# Mutating a nanobody against a Nocardia HNH domain protein

The target is an HNH nuclease domain-containing protein from Nocardia, possibly just one domain of it.

Target sequence: MSTWPKSRPRSPRRRYTGATPAVLMLVKSRAGGRCERCAAPIPTTAEVHHRIPRGMGGTRDPRVNRPSALVVLCPQCHRRIESYREKARLDGWLVRRTSNPAEVAIESRLHGRVLLADDGSVVSVGGDAA

The starting binder is a 117-residue nanobody: QVQLVESGGGLVQAGDSLRLSCAASGRTGIFPLMGWFRQAPGKERERVASITSNGRYTDYADSVKGRFTISRDNAKRTLYLQMNTLKPEDTAVYYCAAPGLGELYYWGQGTQVTVSS

Here is the predicted structure of the unmutated complex.
Amino acid sequence: MSTWPKSRPRSPRRRYTGATPAVLMLVKSRAGGRCERCAAPIPTTAEVHHRIPRGMGGTRDPRVNRPSALVVLCPQCHRRIESYREKARLDGWLVRRTSNPAEVAIESRLHGRVLLADDGSVVSVGGDAA
Amino acid sequence: QVQLVESGGGLVQAGDSLRLSCAASGRTGIFPLMGWFRQAPGKERERVASITSNGRYTDYADSVKGRFTISRDNAKRTLYLQMNTLKPEDTAVYYCAAPGLGELYYWGQGTQVTVSS
Repeated sequence: MSTWPKSRPRSPRRRYTGATPAVLMLVKSRAGGRCERCAAPIPTTAEVHHRIPRGMGGTRDPRVNRPSALVVLCPQCHRRIESYREKARLDGWLVRRTSNPAEVAIESRLHGRVLLADDGSVVSVGGDAA
Repeated sequence: QVQLVESGGGLVQAGDSLRLSCAASGRTGIFPLMGWFRQAPGKERERVASITSNGRYTDYADSVKGRFTISRDNAKRTLYLQMNTLKPEDTAVYYCAAPGLGELYYWGQGTQVTVSS
């Protein structure tokens, strides 16, 4: 899908522990209406997943809500990541709380092998990532 | 500061080809979604083509399919539009675009393409 955003999504009251609307829009624009893992089009409202699991009741760590920590996944890829967590970690879709998500590459069919920068851009990693 | 700078427009005859370029800067990496838009006098700006970060997924307006090709060179941070078999209906200002924060888009200054019959 190549449709440009017409308006930003609105998050209910998540100012303290959730990503801001601006960050969510940036992440959704990065995904371009597609799952960032498998590139399949997502025809409805995009759902954003945290690469660092937030745990019960959320977290005050600001790193978990930056663009580098957030990805757009289709429901199938979300289930696969949860079912195969070690593979997901090796491919960069899950990031340990002790790591900086901007420094952990993802294996993305949409982008190739990339780092997700907090300015919304992607940075190719290695010679065959692009 | 994000900058998008188009070039390559001009006056050509129907049936000719042109290649537009857009130099992009102001981000750590490359923009993951980029596109070309055009606006003819008195008309609304319309999407012409778009391309994802690694160039693998493209989309085109029906009016240009088979004639126009979008591409990008990420090493040069440059977006291209190859326009073949130009028609007078393709006359417009062509804009390079990338989505910005919120409802804002980053736009270039535009480059004029005029196709005479």

The site spans the target's N-terminal loop around W4, a helix carrying L26 and S29, loop residues R34, L110 and H111, and a strand around V122. Residues are numbered sequentially along each chain, not by an antibody scheme. Structures and binding changes alike are computed, reflecting a model's rating of each interface rather than any measurement.

Each step mutates the binder's parent sequence, meaning the best design so far.

## 1. S50R

How does S50R stack up against the parent sequence? Far behind it in predicted binding. S50, in CDR2, has no consistent contact with the target, and with arginine there the model cannot place the binder reliably. A long, charged side chain may not fit so near the target's N-terminus. The mutation is dropped.

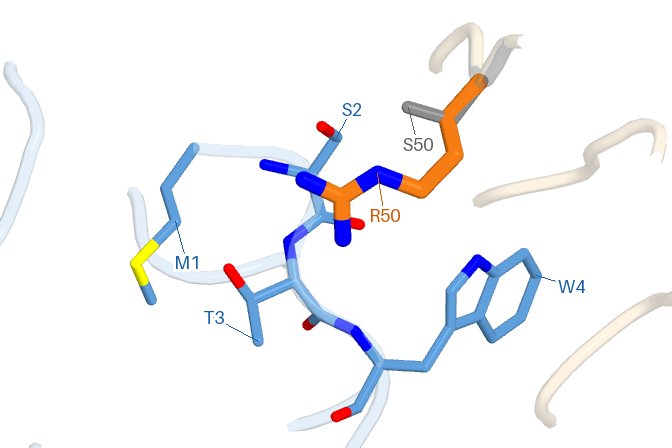
S50R overlaid on the parent's pose near target M1 to W4, with the old side chain gray, the new one orange and target residues blue. These views use one predicted model apiece and draw its polar contacts as dashes; the text follows the consensus of the predictions, so the two can differ.

## 2. Y105V

Should Y105V bind worse than the parent sequence? No, it is predicted to bind better. Like tyrosine, valine at this CDR3 position rests against target W4 and P5. Binder A97 now reaches W4 too, and binder P99 reaches P5, suggesting that a smaller hydrophobic side chain lets its neighbours settle closer. Y105V is carried forward.

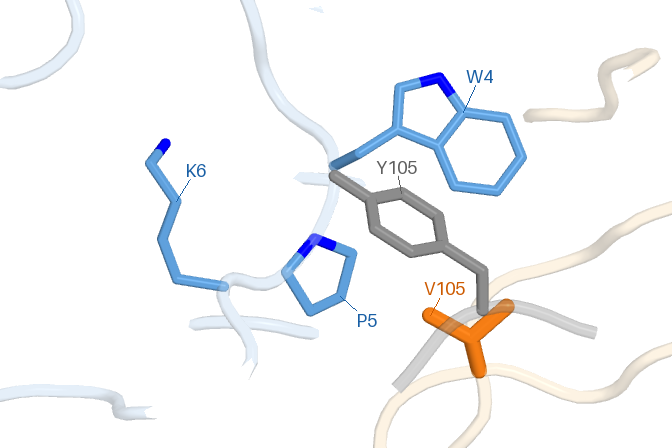
Y105V beside target W4, P5 and K6.

## 3. T52Y, Y57F and L104P

Do T52Y, Y57F and L104P make a weaker binder? Yes, a much weaker one by prediction. In CDR2, T52 only grazes target L110, whereas tyrosine meets G32, R34 and L110 and hydrogen-bonds to the G32 backbone. F57 keeps target A39 and L110 but loses R34. In CDR3, proline gives up leucine's contacts with target P5 and S7. This step cannot apportion the blame, and all three are dropped.

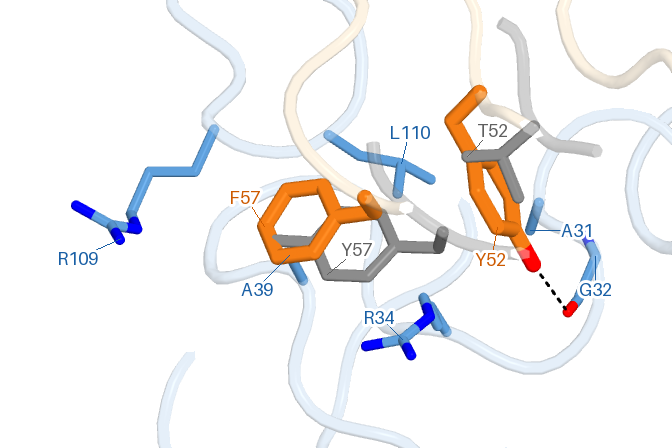
T52Y and Y57F near target G32, R34, A39 and L110.

## 4. P32Y, L33F and R56L

What is expected of P32Y, L33F and R56L? Binding is likely much impaired, and no dependable complex emerges. In the parent's CDR1, P32 lies against target R30 and G120, and L33 against W4 and S29, while R56 in CDR2 has no regular partner. Two aromatic rings may crowd CDR1, though no mutation is isolated here. None is kept.

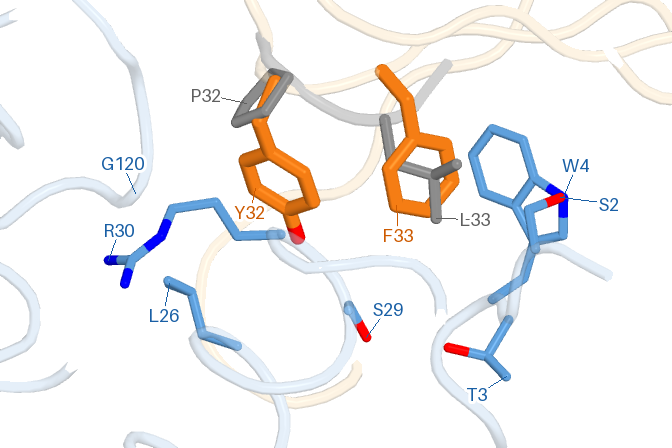
P32Y and L33F near target W4, S29, R30 and G120.

## 5. L104P

How does L104P alone compare with the parent sequence? Its predicted binding falls far behind. Position 104 loses target P5 and S7, binder A97 loses W4, and binder P99 and V105 lose P5. These wider losses suggest that proline's constrained backbone distorts CDR3. That could be enough to explain step 3, and the mutation is discarded.

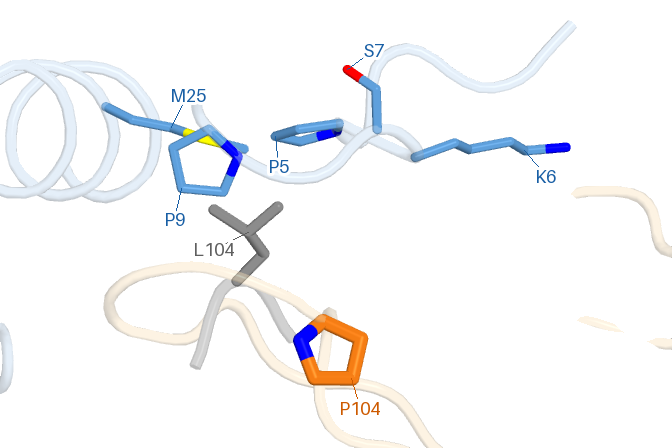
L104P near target P5, S7 and M25.

## 6. Y57I

Should we expect Y57I to bind worse than the parent sequence? Yes, far worse in the model. Tyrosine spans target R34, A39 and L110, while isoleucine reaches only R34. Binder N54 gains target H111, but binder P32 loses G120 and V105 loses W4. The branched side chain may shift how the binder sits, though the contacts do not settle the cause. Y57 stays.

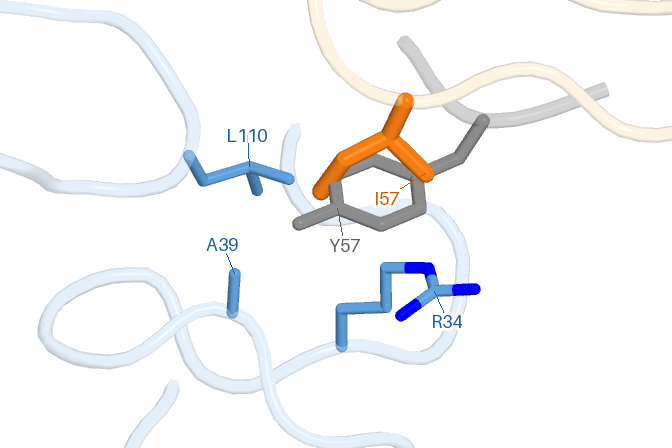
Y57I beside target R34, A39 and L110.

## 7. L104A

Does L104A weaken the binder? No, predicted binding is about the same. Alanine also gives up target P5 and S7, while neighbouring binder E103 picks up M25. Leucine's contacts therefore look dispensable, which supports a backbone explanation for proline's effect. With no clear gain, L104 stays.

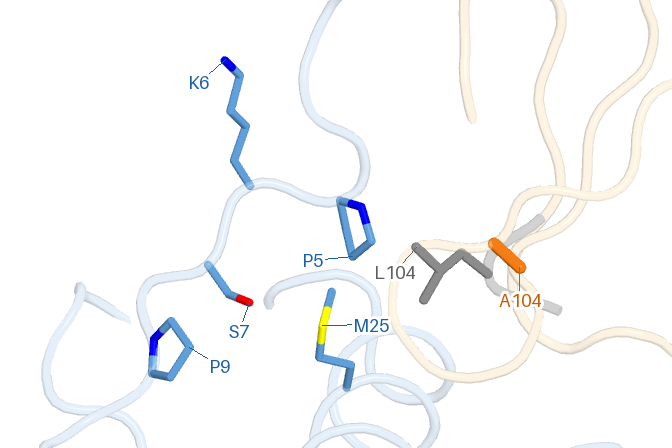
L104A near target P5, S7 and M25.

## 8. L33E

What is the expected outcome of L33E? Binding is likely far poorer than the parent's. Leucine sits against target W4 and S29, whereas glutamate merely brushes S2, T3, W4 and G32. Binder P99 loses P5 and S29 as well, although N54 gains contacts with R109 and H111. A carboxylate is probably costly to shield from water in a spot that suits leucine. The mutation is dropped.

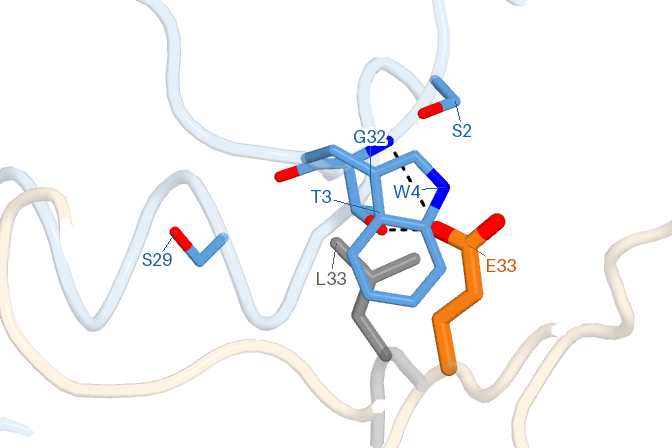
L33E among target S2, T3, W4, S29 and G32.

## 9. T52L

Where does T52L stand against the parent sequence? Ahead of it in predicted binding. Threonine hardly reaches target L110, while leucine settles against G32. Glycine leaves its backbone exposed, and a somewhat longer nonpolar side chain plausibly covers it better. T52L joins Y105V in the parent sequence.

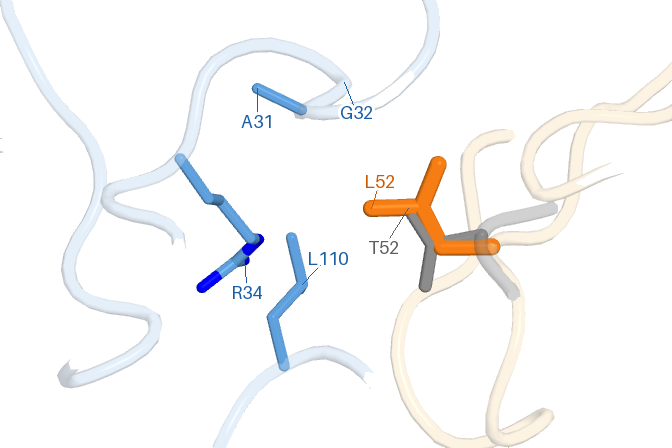
T52L near target A31, G32, R34 and L110.

## 10. N54L, Y57E and L101M

Should N54L, Y57E and L101M together bind worse than the parent sequence? No, the prediction is that they bind better. In CDR2, L54 trades asparagine's hydrogen bond to the target L110 backbone for close contact with L110 and H111, and binder S53 now leans on H111. In CDR3, methionine covers the same helix patch as leucine: target A22, V23 and L26.

E57 keeps only target R34, whose positive charge may suit it. Isoleucine also kept only R34, so losing A39 and L110 is not always ruinous. No single mutation can claim the gain, and all three are carried forward.

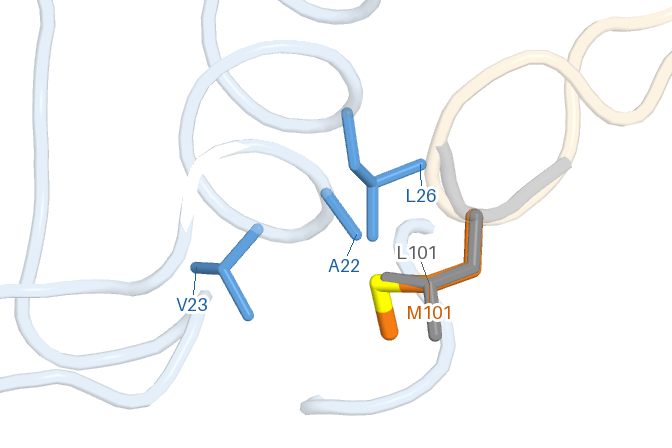
L101M against target A22, V23 and L26.

## 11. D59V

Does D59V make this a weaker binder? No, computed binding is essentially unchanged. Aspartate and valine both just skim target M1, so this CDR2 position seems peripheral. Binder P32 gains target S121 without evident benefit, and D59 stays.

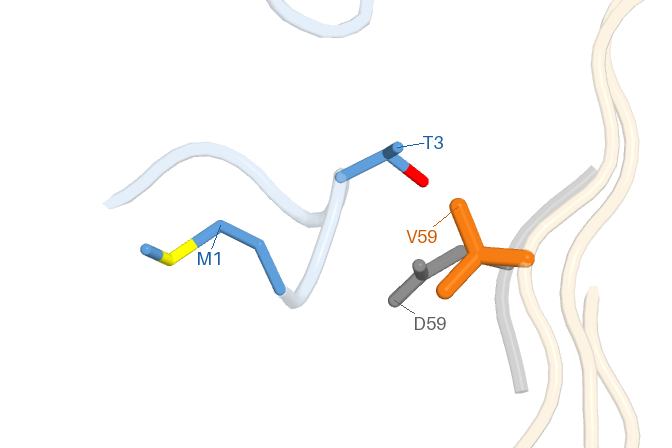
D59V near target M1 and T3.

## 12. T28F, G29E and G100S

What should we expect from T28F, G29E and G100S? Binding is likely much impaired, with no trustworthy placement on the target. In the parent's CDR1, T28 hydrogen-bonds to target D119 through both side chain and backbone and contacts V123, and the G29 backbone bonds to S121. G100, in CDR3, lightly touches L26. Phenylalanine removes a bonding hydroxyl, and replacing either glycine could strain its loop, but these effects cannot be separated. All are dropped.

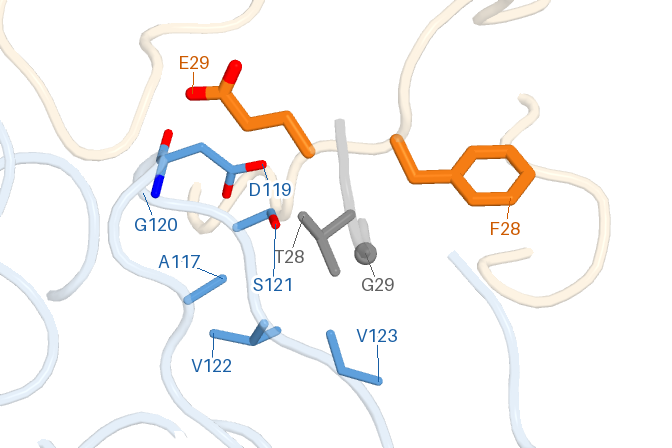
T28F and G29E overlaid on the parent's pose beside target D119, S121 and V123.

## 13. S53G, L54I and D59K

How do S53G, L54I and D59K measure up to the parent sequence? They trail far behind in predicted binding. Glycine loses serine's hydrogen bond and contact with target H111, only grazing L110. I54 keeps H111 and forms a backbone hydrogen bond with L110, while K59 loses the faint contact with M1. New contacts from binder P32 and L52 do not compensate. The missing serine hydroxyl is a plausible but unproven cause, and the parent sequence stands.

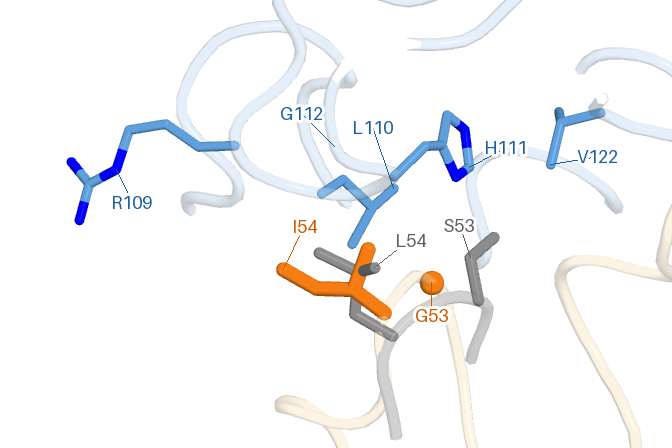
S53G and L54I near target R109, L110 and H111.

## 14. L33N, L52W and S53M

Would L33N, L52W and S53M bind worse than the parent sequence? Yes, far worse by prediction, and the model finds no convincing arrangement. The mutations put a polar group where L33 meets target S29, a bulky ring where L52 meets G32, and a side chain with no hydroxyl where S53 bonds to H111. Any of these could be responsible, and none is kept.

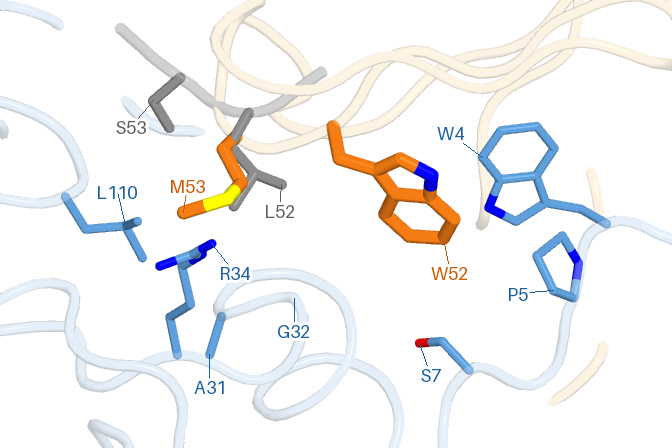
L52W and S53M near target G32, R34 and L110.

## 15. L33D

Does L33D weaken binding? Yes, it is predicted to be much weaker. Leucine contacts target S29, whereas the aspartate variant cannot be positioned with any certainty. As with glutamate, a negative charge seems ill suited here, and L33 stays.

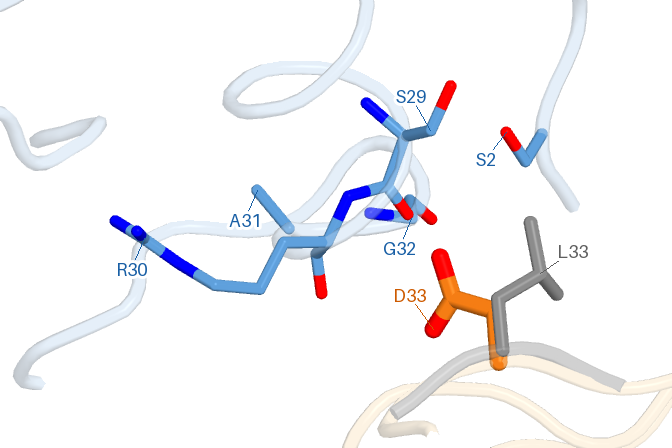
L33D overlaid on the parent's pose near target S29, R30 and G32.

## What does this target want from a binder?

The best design comes from step 10 and carries T52L, N54L, Y57E, L101M and Y105V. It is predicted to bind far better than the start, with a confidently modelled interface.

Final sequence: QVQLVESGGGLVQAGDSLRLSCAASGRTGIFPLMGWFRQAPGKERERVASILSLGRETDYADSVKGRFTISRDNAKRTLYLQMNTLKPEDTAVYYCAAPGMGELVYWGQGTQVTVSS

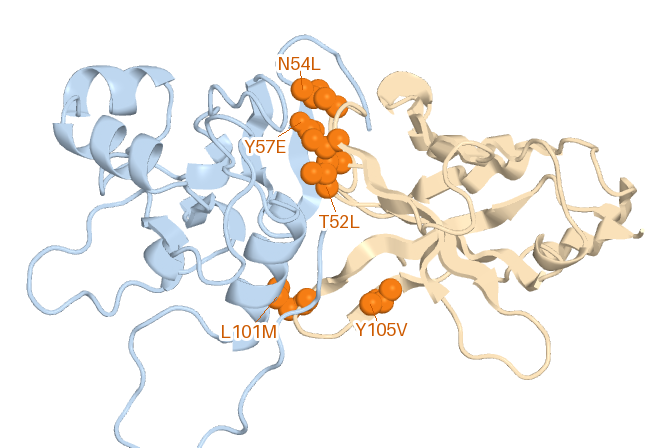
The final complex, with the target pale blue, the binder pale orange and side chains that differ from the start as orange spheres.

In CDR1, the predictions favor keeping R27 to I30, which hydrogen-bond along target D119, S121 and V122, and P32 against R30 and V122. Leucine is preferred at binder position 33, beside target S29.

In CDR2, they favor leucine at 52 over target G32. The best design also has a small hydrogen-bonding serine at 53 for H111, nonpolar L54 against L110 and H111, and acidic E57 beside R34, though none of these three is tested alone.

In CDR3, they favor compact hydrophobic valine at 105, joining P99 on target W4. Nonpolar M101 covers the helix, while G102 bonds backbone to backbone with target A22 and E103 meets M25.

Binder position 59 tolerates valine and 104 tolerates alanine. The predictions argue against arginine at 50, acids at 33, isoleucine at 57 and proline at 104. Aromatic replacements at 28, 32, 33 and 52 appear only in poorly performing combinations, so the case against them is less certain.